Researcher: The binder covers a largely helical patch, flanked by loops, on a putative FAD-dependent oxidoreductase from Bordetella holmesii.

The target sequence is: MSPGSVAADAPITDDLSRQWWLQVLDGGFTLAWFGGEQAPDGQTLANLSALADHPLAPRIVLIRPAGARWQAEPGACCVTDTAGMLAARYDAQPGTCYLIRPDQHIAARRRDTDTVALSAALRRAAGHP

The starting antibody Fv is: VH: EVQLLESGGRLVQPGGSLTLSCAASGFTLSDQSISWLRQAPGKGLEWVSGIRGGGSSTYYAASVKGRFTISRDNSKNTLYLQMNSLTADDTAVYYCAKIWGFFTPEDGRAYWGQGTLVTVSS VL: DIQMTQSPSTLSASVGDRVNITCRASQSISIYLAWYQQKPGKAPKFLMYKGSNLDTGVPSRFSGSGSGTEFTLTISSLQPDDFATYYCQHAVFLRLTFGQGTKVEIK

Here is the predicted structure of the unmutated complex.
């Protein structure tokens, strides 16, 4: 899904009884990270955790594939891609992340958690040079 | 300049309730992630609760979850901690703090209030 | 959750001494560690972030090193103003964790 596109909806499951991806988007910036069968490695978690502390305070959402059994870190939002449709619609592989604007448009897509690049994308999306 | 000023700490009985306030100046409170921390007499620092900047997500330490509620009033630029079912283990100096700001070094460092003392004793 | 363990718990030193304080994390935290100084009756003061980057106005005798699970705060020549308790700190998704502290006392 290219930058500038409207964020697509998909079915999900979470611990707040939400059933749709767009219900998870809360009107702030969202950094969605697509996981695989294995828990995120320590460097990935450290980078995502540091981005949560960014001045623009993006909400970090971990997307767990159906059948994966790892648990999210306390404090992180986690949803399950129940039918695999979220990953399919977002053309996402394990390690893919999306920055989503408050207006539900895609601001950036990456295959890594490069905190310098993601911080720059956040600033650009907020109208900062 | 950035300032955080806690108030409301006092002596309360076990099982009692208390609300702490943290008045913020020099920044917009709702734009920043802010935490309550505490320090029991002669002990180390313990994180208690946090609220996300740019949103309303709240977080709690296991020791206080279900008893404490963090909130903010954006019109007053003030953070609150409502504490219920207090025990002697909750006796501490309570600080509000702007958390470590990873991506804005000049503006992203931690700022602390001076603290307010809560004593839970019969 | 990640636990932060400092050593030593207490350290006696004289003015001019070189002081090292270690912080160990129970799992890798990359470079994302902060150091704080606290004097009795005062709020903690921020010293450095990302394991080694000094906050504005912190004297150059303070330095930090490490990554992963082991970090060190060094004071190259201890001054009277440096007798305090030092804390390391990490955050996981806005949940803060502190080491138990290292008290640096005058010998």
């Amino acid at each position: 899904m290219s930058p500038g596109s409207v964020a697509a909806d998909a079915p999900i499951t979470d611990d707040l009884s939400r059933q749709w991806w767009l219900q998870v988007l809360d009107g702030g910036f969202t950094l969605a990270w697509f996981g695989g069968e294995q828990a995120p490695d320590g460097q990935t978690l450290a980078n995502l955790s540091a981005l949560a502390d960014h001045p623009l305070a993006p909400r970090i959402v971990l997307i767990r594939p159906a059948g994966a059994r790892w648990q999210a870190e306390p404090g992180a939002c986690c949803v399950t891609d129940t039918a695999g449709m979220l990953a399919a619609r977002y053309d996402a592989q394990p390690g893919t992340c999306y920055l989503i604007r408050p207006d539900q448009h895609i601001a950036a897509r990456r295959r890594d958690t490069d905190t310098v690049a993601l911080s720059a994308a956040l600033r650009r999306a907020a109208g900062h040079p | 300049e950035v300032q955080l000023l806690e108030s409301g700490g006092r002596l309360v009985q076990p099982g009692g309730s208390l609300t702490l306030s943290c008045a913020a100046s020099g920044f917009t409170l709702s734009d920043q992630s802010i935490s309550w921390l505490r320090q029991a007499p002669g002990k180390g620092l313990e994180w208690v609760s946090g609220i996300r900047g740019g949103g309303s997500s709240t977080y709690y330490a296991a020791s206080v979850k279900g008893r404490f509620t963090i909130s903010r009033d954006n019109s007053k630029n003030t953070l609150y901690l409502q504490m219920n079912s207090l025990t002697a283990d909750d006796t501490a100096v309570y600080y509000c703090a702007k958390i470590w700001g990873f991506f804005t070094p000049e503006d992203g460092r931690a700022y602390w209030g001076q603290g307010t003392l809560v004593t839970v004793s019969s | 959750d990640i636990q932060m363990t400092q050593s030593p718990s207490t350290l006696s030193a004289s003015v001019g001494d070189r002081v090292n304080i270690t912080c160990r994390a129970s799992q890798s935290i990359s470079i994302y560690l902060a150091w704080y100084q606290q004097k009795p009756g005062k709020a903690p003061k921020f010293l450095m972030y990302k394991g080694s980057n000094l906050d504005t106005g912190v004297p150059s005798r303070f330095s930090g090193s490490g990554s992963g699970t082991e970090f060190t705060l060094t004071i190259s020549s201890l001054q009277p103003d440096d007798f305090a308790t030092y804390y390391c700190q990490h955050a996981v998704f806005l949940r803060l964790t502190f080491g138990q502290g290292t008290k640096v006392e005058i010998k």

Modeller: Every structure and binding outcome here is a computed prediction, not a measurement. H: and L: mark the antibody's heavy and light chains, each numbered sequentially; unprefixed residues belong to the target.

Researcher: What about valine in place of H:Ile99, alanine in place of H:Gly101 and tyrosine in place of L:Leu94?

Modeller: H:Ile99 has no stable contact, H:Gly101 grazes Asp53, and L:Leu94 rests on Ala52 and Asp53. The modelled interaction is essentially unchanged, so the parent sequence stays. The tyrosine hydrogen-bonds to the backbone of Pro58 and Ile60, but H:Tyr59 loses Gly75, perhaps offsetting that.

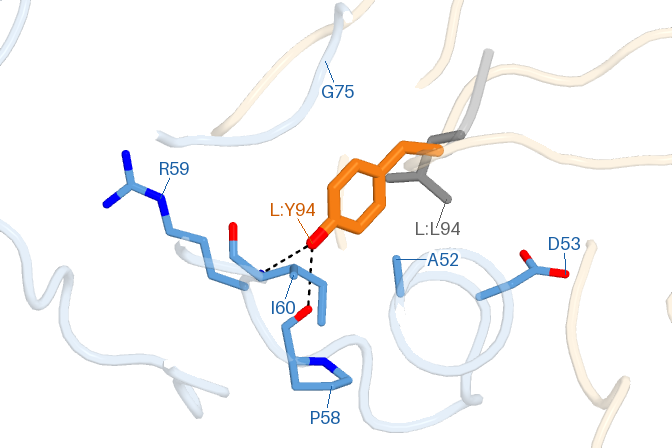
Tyrosine in place of L:Leu94 near Ala52, Pro58 and Ile60, with old side chains gray, new ones orange and target residues blue. Each close-up shows one of several predicted models, with close polar atoms joined by dashes; the text goes by what most predictions agree on, which may be fewer bonds.

Researcher: And tryptophan in place of L:Tyr32, lysine in place of L:Val92 and asparagine in place of L:Phe93?

Modeller: L:Tyr32 contacts Ala46, Asn47 and Ala50, and L:Val92 touches Glu73. L:Phe93, in CDR-L3, nestles among residues including Leu45, Leu48, Ile60 and Ala76. This mutant is computed to be highly unfavorable, with no reliable binding arrangement. Polar asparagine probably suits that greasy pocket poorly, though any of the replacements could contribute.

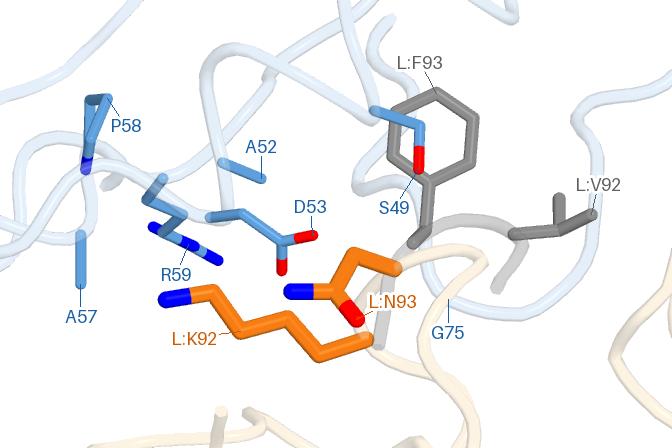
Asparagine in place of L:Phe93 and lysine in place of L:Val92, with Ser49, Ala52 and Gly75.

Researcher: How about aspartate in place of H:Phe103 and valine in place of L:Phe93?

Modeller: H:Phe103 lies against Ala50, Leu51, His54, Thr115 and Ser119, while L:Phe93 fills its pocket. The modelled interaction gets much weaker, and the antibody cannot be placed with confidence. Removing both rings likely costs too much buried nonpolar surface.

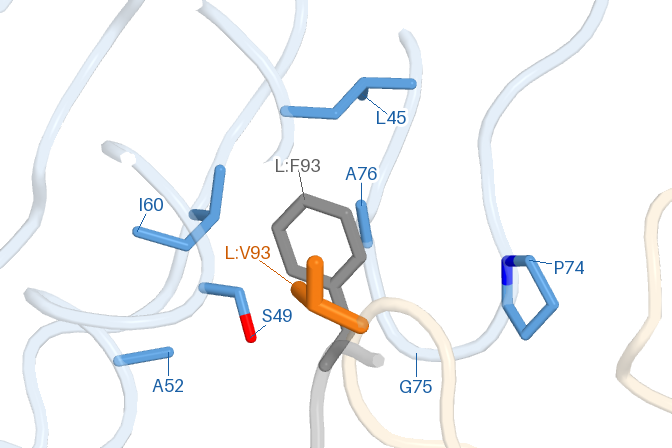
Valine in place of L:Phe93, with Leu45, Ile60 and Ala76.

Researcher: What comes of leucine in place of H:Gly101 and alanine in place of L:Val92?

Modeller: The glycine, in CDR-H3, only brushes Asp53, and the valine leans on Glu73. The pair is computed to be favorable and becomes the parent sequence. H:Leu101 hydrogen-bonds to Asp53 through its backbone, while L:Ala92 skims Ser49 and Pro74. Leucine may steady a flexible loop, but neither replacement is isolated.

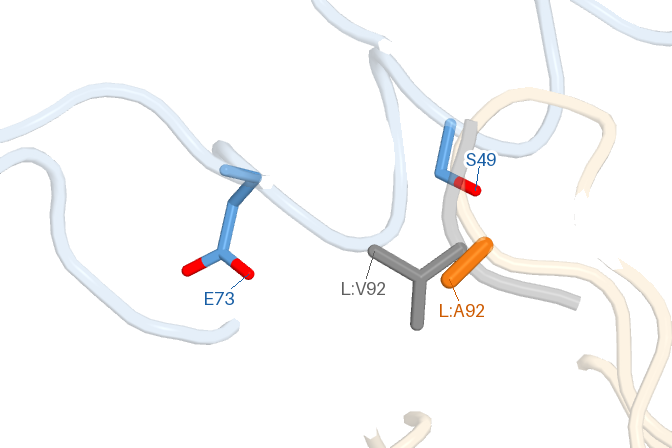
Alanine in place of L:Val92, with Ser49 and Glu73.

Researcher: Consider tyrosine in place of H:Gln32, glutamate in place of H:Trp100 and valine in place of L:Ala92.

Modeller: H:Gln32 grazes Pro55, H:Trp100 rests on it, and L:Ala92 makes only light contacts. Here the modelled interaction gets weaker, so the parent sequence stands. The tyrosine settles against Pro55, but the glutamate and valine hardly engage the target. Losing tryptophan's packing may matter in this arrangement.

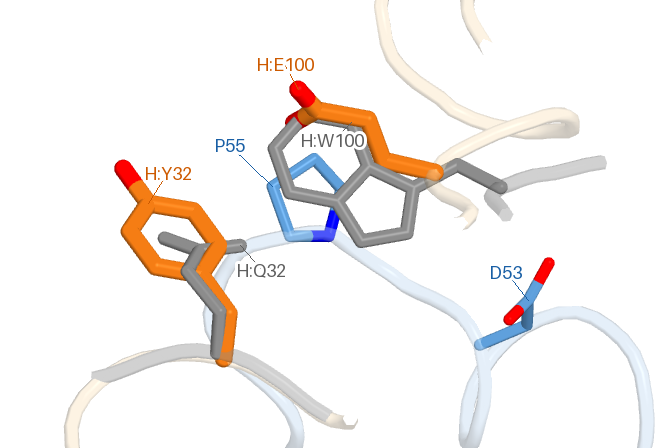
Glutamate in place of H:Trp100 and tyrosine in place of H:Gln32, with Asp53 and Pro55.

Researcher: And arginine in place of H:Gly54, aspartate in place of H:Gly55 and valine in place of L:Ala92?

Modeller: These CDR-H2 glycines skim Gly28 and Asp26 respectively, and the alanine skims Ser49 and Pro74. The modelled interaction gets stronger, and all three replacements carry forward. H:Arg54 forms a salt bridge with Asp26 and hydrogen-bonds to the backbone of Phe29 and Ala57, displacing H:Arg52 from Ala57. H:Asp55 has no lasting contact, and L:Val92 meets Leu45 and Glu73. Arginine's reach and positive charge plausibly explain the gain.

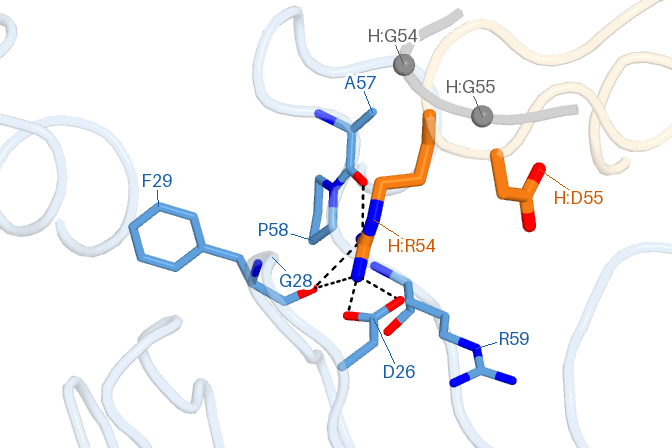
Arginine in place of H:Gly54 and aspartate in place of H:Gly55 near Asp26, Phe29 and Ala57, with the old binder overlaid on the new pose.

Researcher: What about glutamine in place of H:Phe103, asparagine in place of L:Ser30 and phenylalanine in place of L:Tyr32?

Modeller: In this parent sequence, H:Phe103 has no stable contact. L:Ser30 hydrogen-bonds to Gln43 and Asn47, and L:Tyr32 covers Ala46, Ala50 and Thr115, hydrogen-bonding to the last. The modelled interaction holds about level, and nothing is adopted. The glutamine grazes Asp53 and Pro55, the asparagine keeps the Asn47 bond, and the phenylalanine keeps the packing, which may suffice.

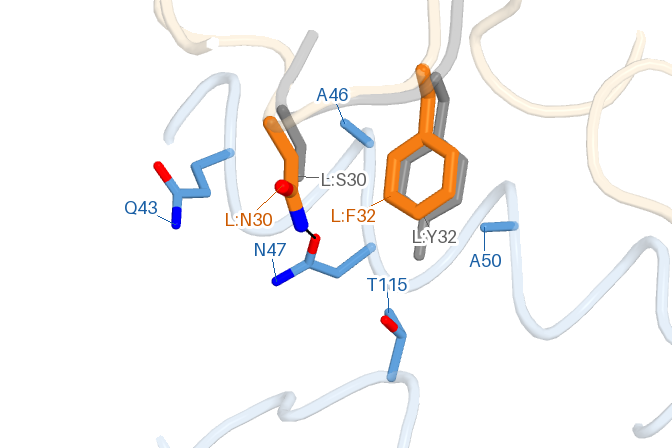
Phenylalanine in place of L:Tyr32 and asparagine in place of L:Ser30, with Ala46, Asn47 and Thr115.

Researcher: Take serine in place of H:Thr104, phenylalanine in place of L:Tyr32 and histidine in place of L:Asp55.

Modeller: Only the tyrosine has steady contacts, with Ala46, Ala50 and Thr115. This combination is computed to be unfavorable and is dropped. The ring still packs, but its Thr115 hydrogen bond goes, as do those from L:Ser30 to Asn47 and L:Ala91 to Ser49. Since the previous mutant tolerates phenylalanine, the missing hydroxyl alone seems an insufficient explanation.

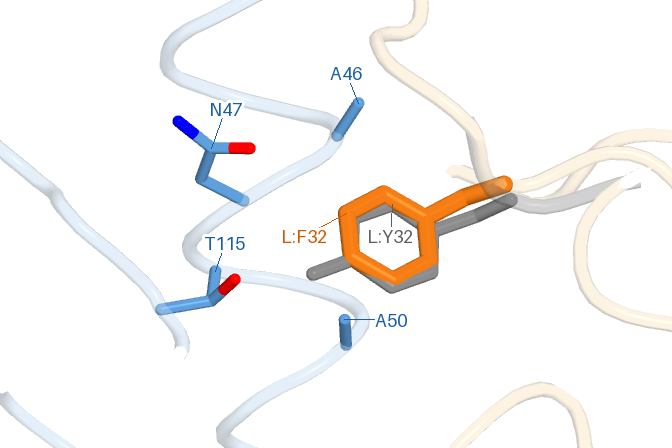
Phenylalanine in place of L:Tyr32, with Ala46, Ala50 and Thr115.

Researcher: How does isoleucine in place of H:Arg54 fare, with valine in place of L:Gln27 and isoleucine in place of L:Arg95?

Modeller: H:Arg54 pairs with Asp26, and L:Gln27 touches Gly42. L:Arg95 pairs with Glu73 and hydrogen-bonds to the Pro74 backbone. The modelled interaction gets far weaker. The new side chains merely rest on Ala57, Gly42 and Pro74 respectively. Losing both salt bridges is the likely cause, as isoleucine cannot complement an acid.

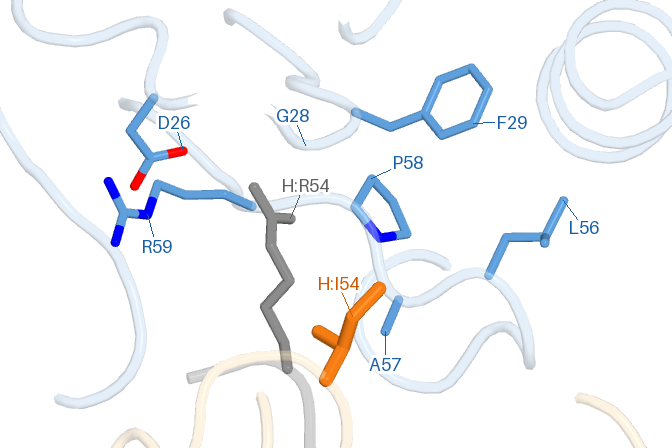
Isoleucine in place of H:Arg54, with Asp26, Phe29 and Ala57.

Researcher: And aspartate in place of H:Leu101 with isoleucine in place of L:Ser30?

Modeller: The leucine's backbone bonds to Asp53, and the serine bonds to Gln43 and Asn47. Together they are computed to be very unfavorable, leaving no dependable model of the complex. Aspartate may repel Asp53, and isoleucine lacks serine's hydrogen-bonding hydroxyl.

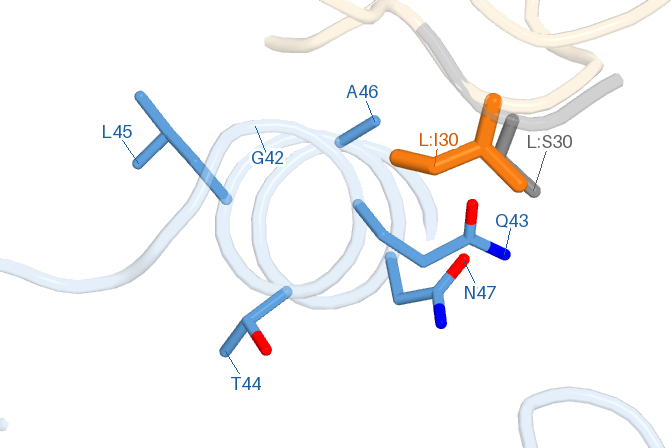
Isoleucine in place of L:Ser30 near Gln43 and Asn47, with the mutant overlaid on the parent sequence's pose.

Researcher: What about proline in place of H:Arg54, phenylalanine in place of H:Leu101 and threonine in place of L:Tyr32?

Modeller: The arginine holds Asp26 and nearby backbone, the leucine bonds to Asp53, and the tyrosine covers Ala46, Ala50 and Thr115. Much weaker is how the modelled interaction comes out. Proline touches only Ala57, phenylalanine lies against Asp53, and threonine scarcely reaches the alanines. Losing both the salt bridge and the tyrosine ring probably accounts for it.

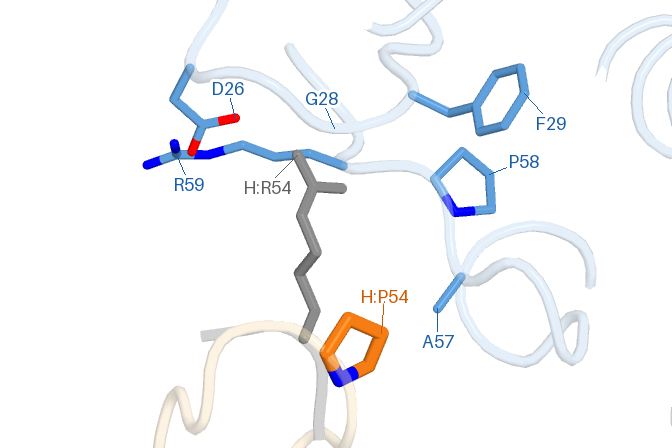
Proline in place of H:Arg54, with Asp26, Ala57 and Arg59.

Researcher: Consider glutamate in place of H:Trp100, serine in place of H:Thr104 and phenylalanine in place of L:Leu94.

Modeller: The tryptophan now only brushes Asp53, and the others have no stable contacts. The modelled interaction hardly shifts, so the parent sequence remains. Glutamate also brushes Asp53, and serine stays unengaged. L:Phe94 reaches Ala52, but H:Leu101 loses its Asp53 bond, possibly an even trade.

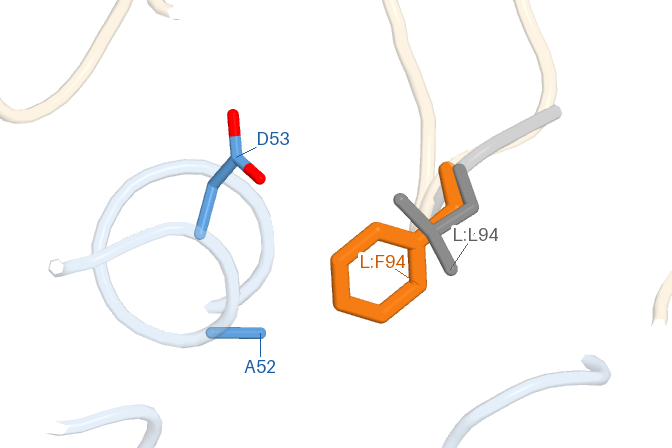
Phenylalanine in place of L:Leu94, with Ala52 and Asp53.

Researcher: And glutamine in place of H:Tyr59, glutamate in place of H:Trp100 and aspartate in place of H:Thr104?

Modeller: H:Tyr59 rests on Gly75, H:Trp100 grazes Asp53, and H:Thr104 makes no lasting contact. This mutant is computed to be favorable and becomes the parent sequence. H:Asp104 forms a salt bridge with Arg123 and hydrogen-bonds to His54 and Ser119, while H:Gln59 bonds to the Pro74 backbone. H:Glu100 is unengaged, so the other two likely supply the gain, with aspartate offering a charge that threonine and serine lack.

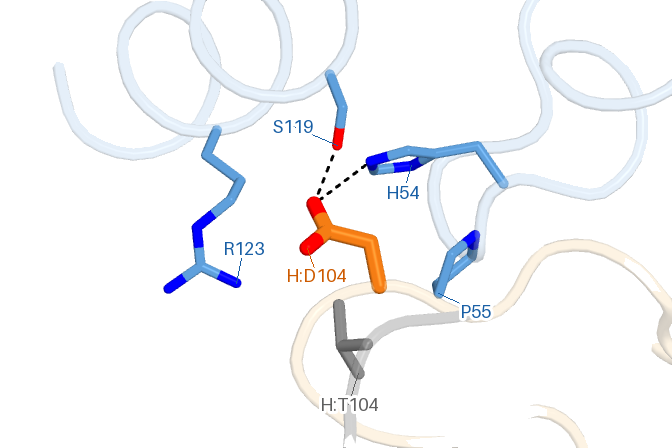
Aspartate in place of H:Thr104, with His54, Ser119 and Arg123.

Researcher: What about serine in place of L:Ala91 and tryptophan in place of L:Phe93?

Modeller: Both bond to Ser49 through their backbones, and the phenylalanine occupies the pocket by Leu48 and Ile60. The modelled interaction gets weaker, so neither is kept. Serine loses its bond. Tryptophan still occupies the pocket, but L:Val92 leaves Glu73 and H:Gln59 stops packing against Pro74. The larger ring may nudge its neighbours aside.

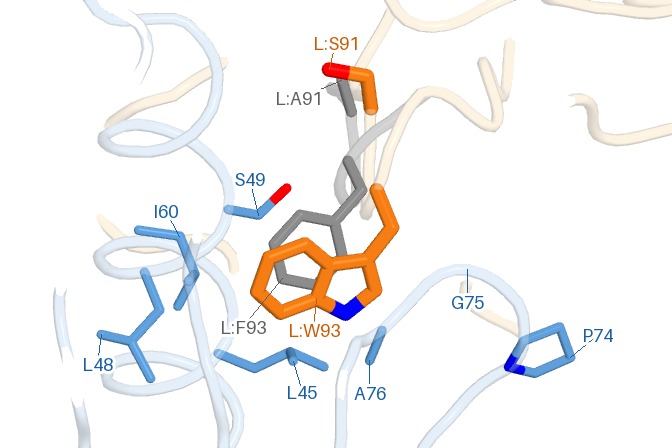
Tryptophan in place of L:Phe93 and serine in place of L:Ala91, with Leu48, Ser49 and Ile60.

Researcher: Which design is best overall?

Modeller: It carries H:Arg54, H:Asp55, H:Gln59, H:Glu100, H:Leu101 and H:Asp104 with the original light chain. Its interface is confidently predicted, and the modelled interaction is far stronger than at the start.

Its sequence is: VH: EVQLLESGGRLVQPGGSLTLSCAASGFTLSDQSISWLRQAPGKGLEWVSGIRGRDSSTQYAASVKGRFTISRDNSKNTLYLQMNSLTADDTAVYYCAKIELFFDPEDGRAYWGQGTLVTVSS VL: DIQMTQSPSTLSASVGDRVNITCRASQSISIYLAWYQQKPGKAPKFLMYKGSNLDTGVPSRFSGSGSGTEFTLTISSLQPDDFATYYCQHAVFLRLTFGQGTKVEIK

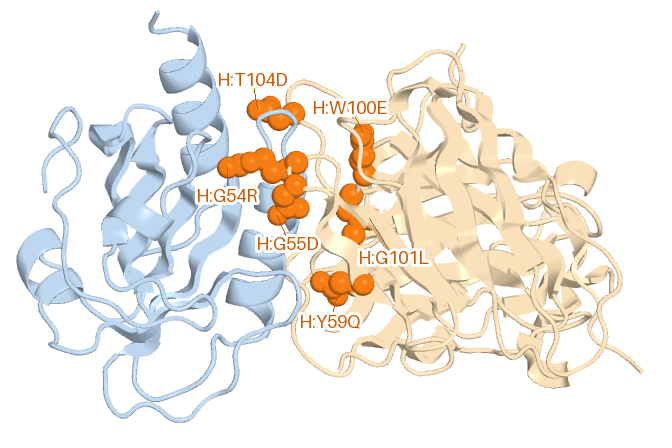
The whole final complex, with the target pale blue, the binder pale orange and side chains that differ from the start as orange spheres.

Researcher: What does this target want from a binder?

Modeller: The predictions favor aromatic packing surrounded by matched charges. L:Phe93 fills the hydrophobic pocket, while L:Tyr32 and H:Phe102 cover the helical surface around Ala50. H:Arg54 meets Asp26, L:Arg95 meets Glu73, and H:Asp104 meets Arg123. Polar side chains at L:Ser30 and H:Gln59 add hydrogen bonds.

They disfavor shrinking or enlarging L:Phe93, removing the ring at L:Tyr32, making the salt-bridging arginines nonpolar, and placing an acid at H:Leu101 beside Asp53. Because replacements always come in groups, each of these preferences remains an inference.